Side-chain swaps in a nanobody against a putative pterin-4-alpha-carbinolamine dehydratase

The surface covered by the nanobody consisted of one face of a helix and a neighbouring strand on its target, a putative pterin-4-alpha-carbinolamine dehydratase. The helix presented hydrophobic side chains bordered by charged ones.

Target sequence: MSRVEPLSREAIEAALAELPGWTYADDRLQKTYTFGSFREAVSFIVRIAFEAEQLNHHPELHNVYNRVTLALTTHAAGNRVTARDVELARAIERIAWVK

Starting binder: EVQLVESGGGLVQPGGSLRLSCAASGRAISSLPMAWYRQAPGKGRELVAGILLDDELIYADSVKGRFTISRDNAKNTLYLQMNSLRPEDTAVYYCAALRLRFSGRGLTSSGSYFYWGQGTLVTVSS

The predicted pose of the binder on its target:
């Protein structure tokens, strides 16, 4: 198994350049998605849940009506951003594009 | 509380077929997103197939065209029909159900929760 190390600030900024709307602050990646309806937001939440279980890496998720806010960090790395968080963010972006 | 019990695993030759069942109790599955996951020895857990809201189906690329997920709401049972089985399909297969809890404004804190079955072993070998 591979250990996951915290990413440097430079690596995080490079990853963010390809993750539209994601920001880095307080040792987490964060994005808020806004959908046209509550139903669309819930569908998004379900898809994230299935993907997170497959990756064995779960976001903090907050939902209000048609908005979903995600925050990603890695507990095993001391609650800092790792390649696992970037991988999850990319997977979530693929889910959002398919909608 | 939801209880999930898988069955139908076993030893099968390459090219064969199996149908897995996941009997649910405690709650009707008609409104729950559900999925099959599998875990092969030494590997991570893989999403195989899912039934999403409004009965939209998803499949892992590795099983498309060979596996079919379905459910029978009257029997409260989820199925996975596995055809054209290959040795790389060897794994423990798990049934999962996702429960979501909403308030009037959205998903509550800690409002998503997975229920898991115990798993059923599928071995594909000559």
């Amino acid at each position: 198994m591979s250990r996951v190390e915290p990413l440097s600030r430079e690596a995080i900024e490079a990853a963010l350049a390809e993750l539209p709307g994601w920001t880095y602050a307080d040792d987490r990646l964060q994005k808020t998605y806004t959908f046209g309806s509550f139903r669309e937001a819930v569908s998004f939440i379900v898809r994230i849940a299935f993907e997170a279980e497959q990756l064995n890496h779960h976001p903090e998720l907050h939902n209000v009506y048609n908005r979903v806010t995600l925050a990603l960090t890695t507990h095993a790395a001391g609650n800092r951003v790792t390649a696992r968080d970037v991988e999850l963010a990319r997977a979530i972006e693929r889910i959002a594009w398919v909608k | 509380e939801v209880q999930l019990v898988e069955s139908g695993g076993g030893l099968v030759q390459p090219g064969g077929s199996l149908r897995l069942s996941c009997a649910a109790s405690g709650r009707a599955i008609s409104s729950l997103p559900m999925a099959w996951y599998r875990q092969a020895p030494g590997k991570g857990r893989e999403l195989v197939a899912g039934i999403l809201l409004d009965d939209e189906l998803i499949y892992a690329d590795s099983v498309k065209g060979r596996f079919t997920i379905s459910r029978d709401n009257a029997k409260n049972t989820l199925y996975l029909q596995m055809n054209s089985l290959r040795p790389e399909d060897t794994a423990v297969y798990y049934c999962a159900a996702l429960r979501l809890r909403f308030s009037g404004r959205g998903l509550t804190s800690s409002g998503s929760y997975f229920y898991w079955g115990q798993g059923t072993l599928v071995t594909v070998s000559s």

Residues are numbered sequentially along each chain, not by an antibody scheme. All structures and effects described here are model predictions, plausible but not verified by measurement. Each design was made from, and compared with, the best one so far, called the baseline.

R105→Y + L107→R was predicted to bind more weakly than the starting binder. In CDR3, R105 had formed a backbone hydrogen bond with target Y65, whereas tyrosine only packed against target V64 and Y65. Binder position 107 gave up target I45 and N63 for a salt bridge to target E60 and contact with target H62. The new charge pair may not have repaid the lost hydrogen bonds.

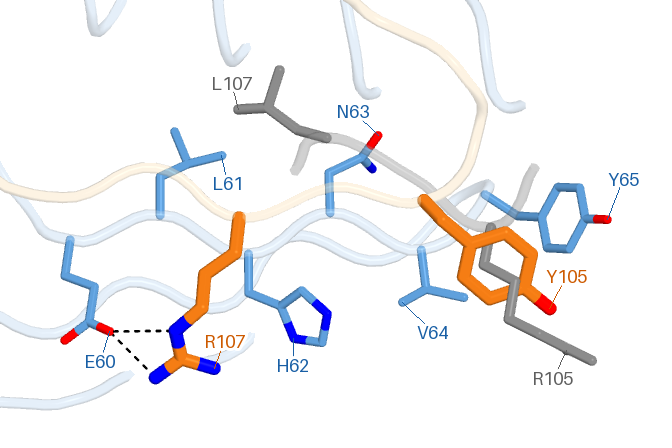
L107→R and R105→Y beside target residues E60 to Y65, with the old binder laid onto the new pose, old side chains gray, new ones orange and target residues blue. Dashes in these pictures mark polar contacts in a single prediction; the discussion ignores those that don't recur across predictions.

P33→Y + T108→D outperformed the starting binder in silico and became the baseline. In CDR1, proline had rested on target V46 and F50, while tyrosine kept only V46. Binder position 108 made no steady contact in either form, and binder L107 lost its packing on target I45. These contacts did not explain the gain.

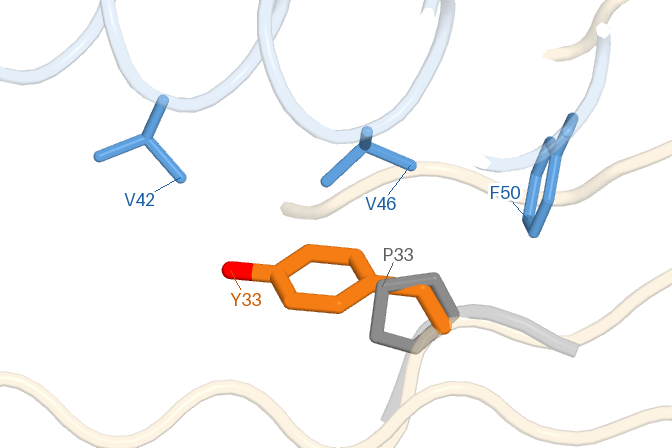
P33→Y with target V42, V46 and F50.

M34→Y + A35→M was expected to reduce affinity sharply, and the model found no reliable placement for it. Binder M34 had only grazed target F50, while the small A35 had sat against that ring. Larger side chains probably crowded this spot or disturbed the nanobody's own core.

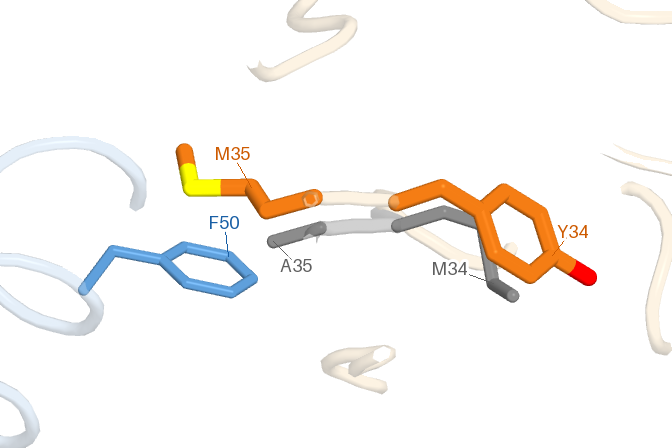
M34→Y and A35→M near target F50.

Y33→E + R105→Y was predicted to be harmless but no improvement, so the baseline stayed. Binder E33 kept the contact with target V46 and added a salt bridge to target R39. Binder Y105 stopped packing on target Y65 but retained the backbone hydrogen bond, an interaction that needs no particular side chain.

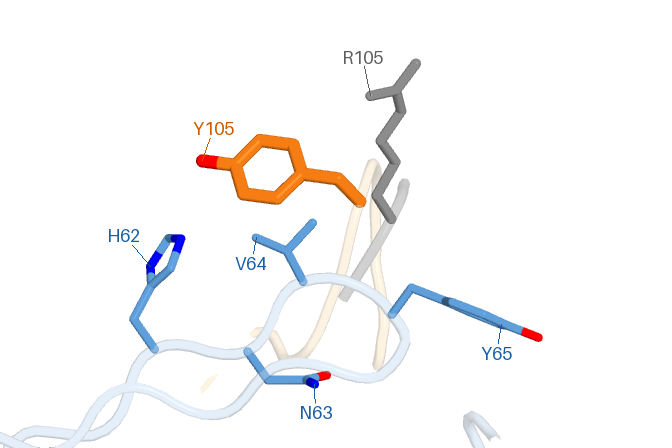
R105→Y alongside target H62, N63, V64 and Y65.

G50→I + G106→S underperformed the baseline in silico. Both glycines had been at the margin of contact, and now isoleucine packed on target F50 while serine hydrogen-bonded to the backbone of target N63. However, the binder's framework lost both the Y37 packing and the R45 salt bridge with target E53, suggesting that the added bulk shifted it.

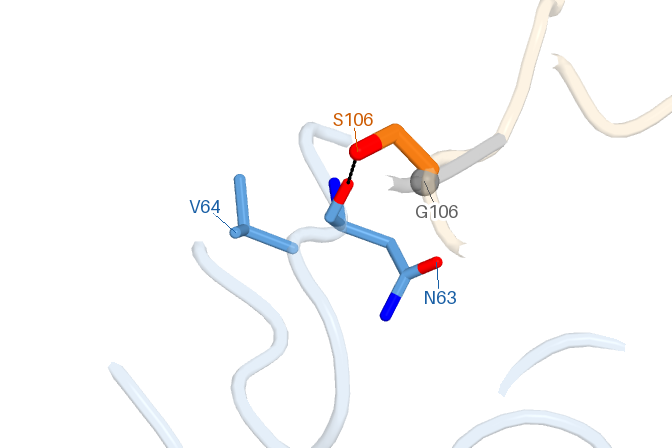
G106→S next to target N63 and V64.

L53→V + S112→I was predicted to bind more tightly and was carried forward. Neither original residue had a steady contact in the baseline. Valine in CDR2 settled on target V42 and S43, and isoleucine in CDR3 reached target L61. Binder Y33 and Y37 also gained packing on target F50, and binder L107 on target I45. This broader hydrophobic fit apparently outweighed the loss of contacts that included those between binder R105 and target Y65.

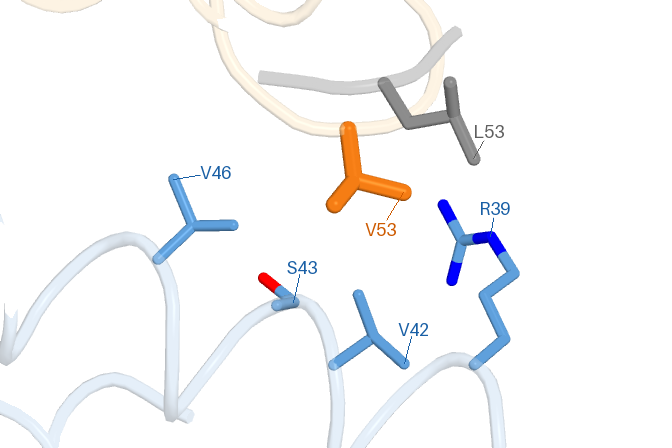
L53→V with target R39, V42, S43 and V46.

A28→S + R105→K left predicted binding about the same and was not kept. Binder position 28 had no steady contact before or after. Lysine at 105 preserved the positive charge and, like the arginine in this baseline, only brushed the target strand.

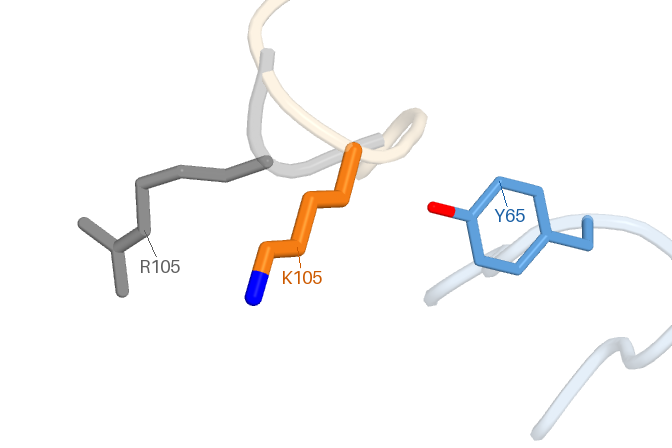
R105→K near target Y65.

M34→F + I58→D + F102→N + S109→M was predicted to bind much more weakly. Binder position 34 remained marginal, and binder D58 gained a salt bridge to target R47. Asparagine at 102, however, scarcely reached target F38, on which phenylalanine had packed. Methionine at 109 lay along target P59 to L61 but lacked serine's hydrogen bonds to the L61 backbone. The lost aromatic packing and hydrogen bonds were both plausible causes.

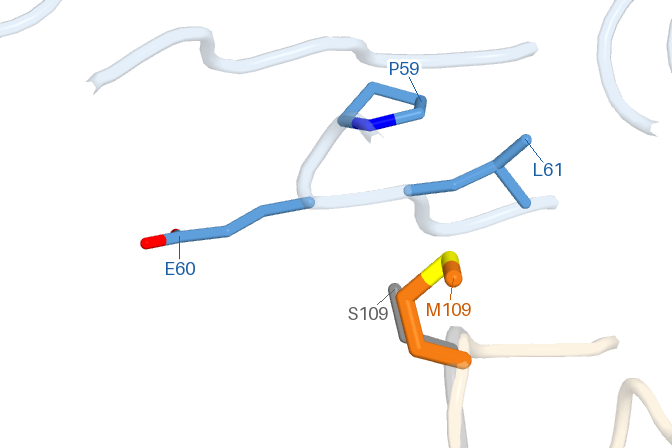
S109→M beside target P59, E60 and L61.

R105→T + L107→Y performed on a par with the baseline in silico and was set aside. Threonine restored the backbone hydrogen bond to target Y65. Tyrosine kept leucine's packing on target I45 and backbone pairing with target N63, and extended to target F38 and V42. Binder S109 meanwhile lost a hydrogen bond to target L61. Position 107 thus seemed to have room for an aromatic ring.

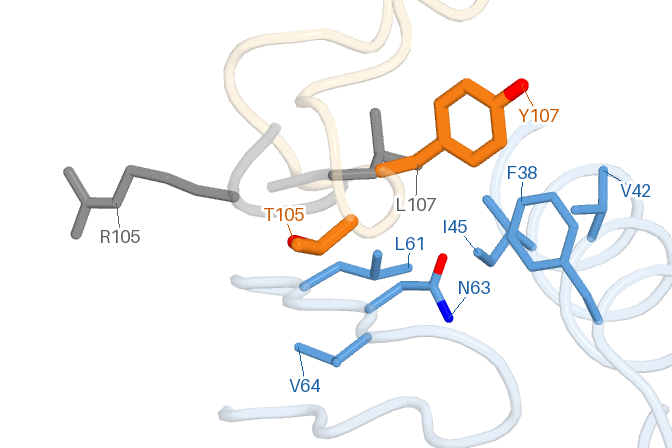
L107→Y and R105→T among target F38, V42, I45, L61, N63 and V64.

Y33→I + D54→Y + L98→R + L107→I was predicted to be very harmful, and no dependable complex emerged. In the baseline, binder Y33 and L98 had covered target V46 and F50, binder D54 had paired with target R39, and binder L107 had lain on target I45. Putting a charged arginine on the hydrophobic helix face was a likely problem, although no swap was tested alone.

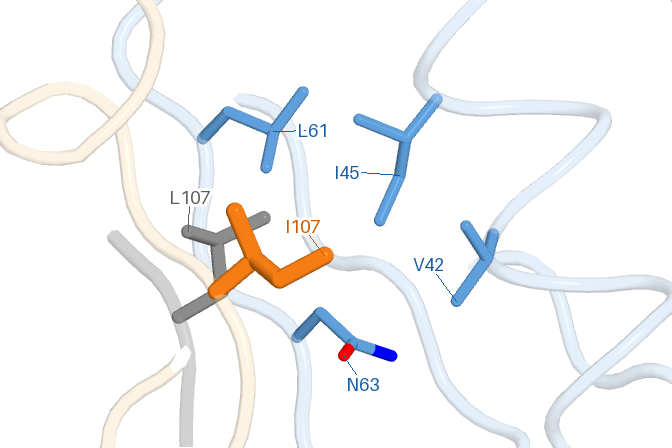
L107→I with target V42, I45, L61 and N63.

D54→F + F114→K underperformed by a wide margin in silico. Phenylalanine at 54 still touched target R39 but could not form the salt bridge. Lysine at 114 gained a salt bridge to target E53 and a hydrogen bond to target H58, yet left target A49 and F50, which the ring had covered. The new polar contacts seemed a poor exchange for these losses.

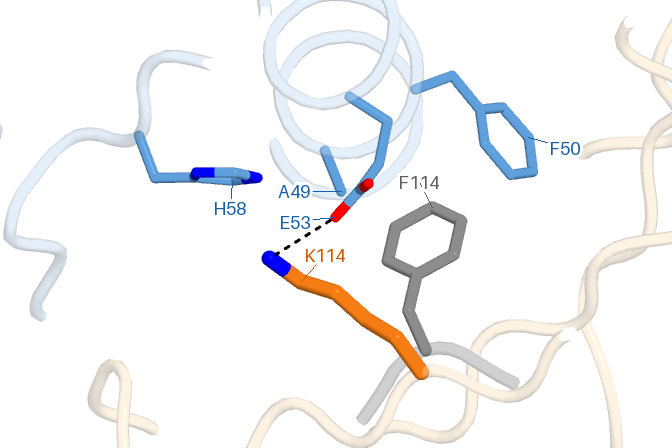
F114→K with target A49, F50, E53 and H58.

L98→I + S103→T was expected to reduce affinity. Leucine had spanned target V46, A49 and F50, whereas isoleucine, which branches closer to the backbone, missed V46. Binder R45 also lost its hydrogen bond to the backbone of target E53. Since binder position 103 made no steady contact in either form, the altered shape at 98 was the likelier cause.

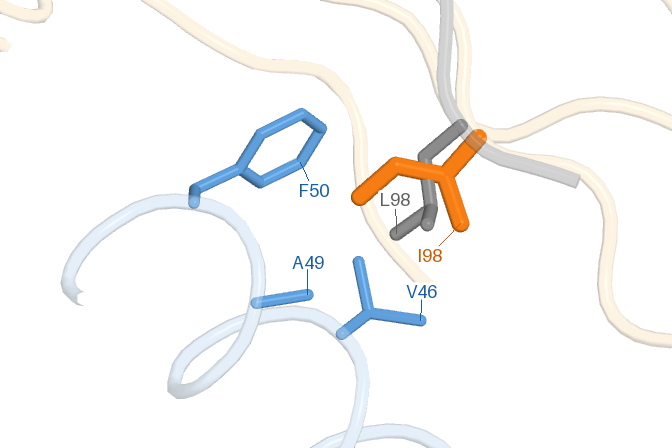
L98→I facing target V46, A49 and F50.

L32→I + I112→S was predicted to bind more weakly. Neither residue at binder position 32 engaged the target steadily. The return to serine at 112 removed the packing on target L61, and binder L100 and L107 both lost target I45. Binder R105 regained its hydrogen bond to target Y65, but the result suggested that the hydrophobic contacts were worth more in this baseline.

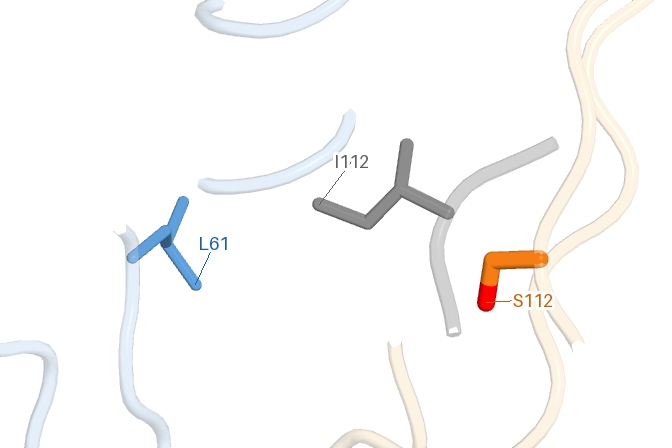
I112→S near target L61.

D54→E + G106→Y + S109→N + F114→W was expected to enhance affinity and became the baseline. Glutamate preserved the salt bridge to target R39. Where glycine had hardly made contact, tyrosine hydrogen-bonded to target H62 and packed on target V64. Asparagine bonded to the target backbone at P59 as well as L61. Tryptophan kept the ring packing on target A49, F50 and E53 and added a hydrogen bond to E53. Although binder I112 lost target L61, each swap kept or extended its position's role, and none could be credited alone.

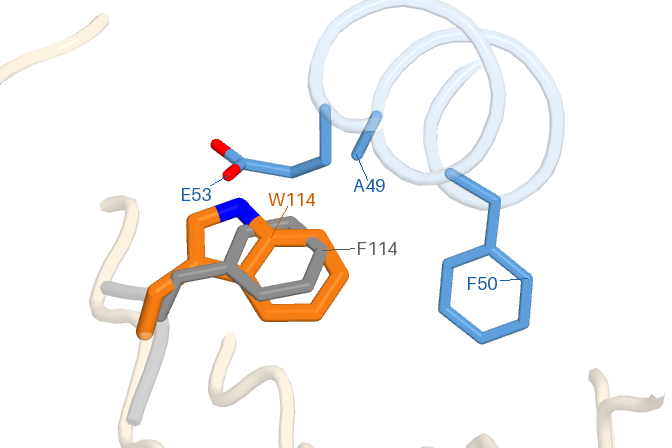
F114→W against target A49, F50 and E53.

L98→I + F102→D fell far below the new baseline in silico. Isoleucine held only target F50, losing V46 and A49. Aspartate made no steady contact where phenylalanine had packed on target F38 and V42, a nonpolar patch ill suited to a carboxylate. The drop was larger than in the earlier design containing L98→I, which suggested an added cost at 102, though the baselines differed.

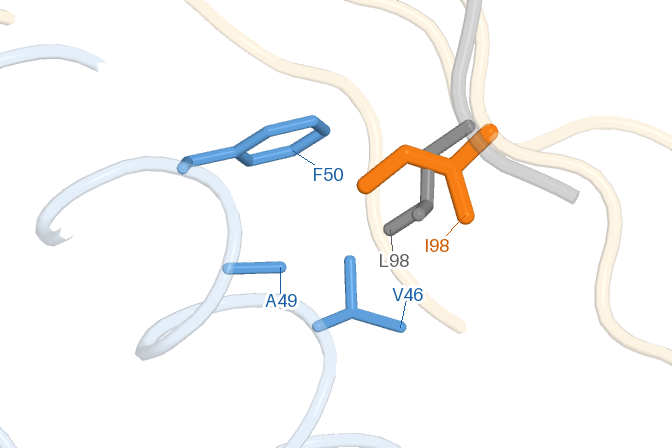
L98→I with target V46, A49 and F50.

E56→D + I58→W + L100→A + W114→K was predicted to be strongly harmful, and the model could not place the binder with confidence. The swaps shortened the acid that had paired with target R47, enlarged a residue beside target F50, trimmed the leucine on target I45 and removed the ring over target A49 and F50. Any might have contributed, and both designs with lysine at 114 fared very poorly.

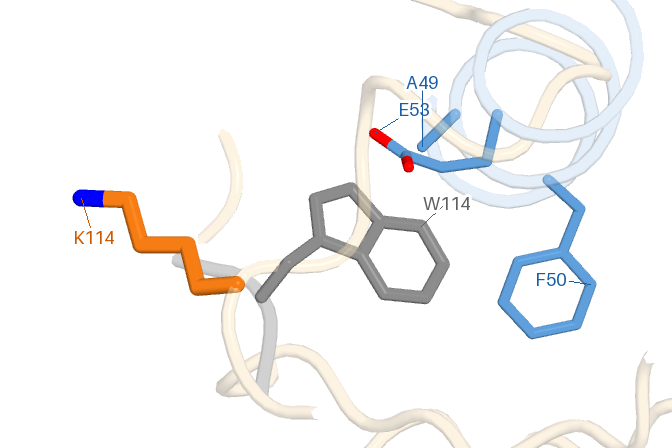
W114→K, with the variant laid onto the earlier design's pose, beside target A49, F50 and E53.

The best design overall carried P33→Y + L53→V + D54→E + G106→Y + T108→D + S109→N + S112→I + F114→W. It was predicted to bind much more tightly than the starting binder, and its interface was modelled with confidence.

Final binder: EVQLVESGGGLVQPGGSLRLSCAASGRAISSLYMAWYRQAPGKGRELVAGILVEDELIYADSVKGRFTISRDNAKNTLYLQMNSLRPEDTAVYYCAALRLRFSGRYLDNSGIYWYWGQGTLVTVSS

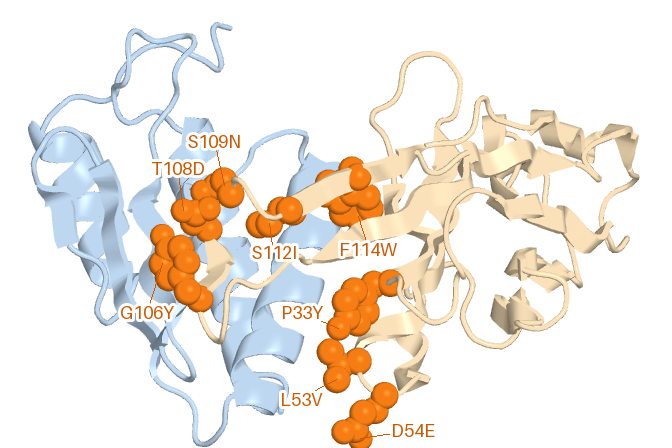
The whole final complex, with the target pale blue, the binder pale orange and side chains that differ from the start as orange spheres.

Taken together, the predictions favored hydrophobic cover of target V46, A49 and F50, supplied by leucine at binder position 98 and an aromatic ring at 114, with small residues at 35 and 50. They also favored binder F102 on target F38 and V42, a compact V53 nearby, and nonpolar side chains at binder positions 100 and 107 against target I45. Around this patch, acids at binder positions 54 and 56 met target R39 and R47, and binder R45 met target E53. Along the target strand, the preferred CDR3 combined backbone pairing with a tyrosine at 106 and a hydrogen-bonding side chain at 109, while position 105 tolerated several residues.

Because swaps always came in groups, these preferences remained inferences. The predictions argued against charged or small polar residues at binder positions 98, 102 and 114, isoleucine at 98, and extra bulk at 35 or 50. No design that gained a salt bridge while giving up hydrophobic packing on the helix was predicted to bind more tightly.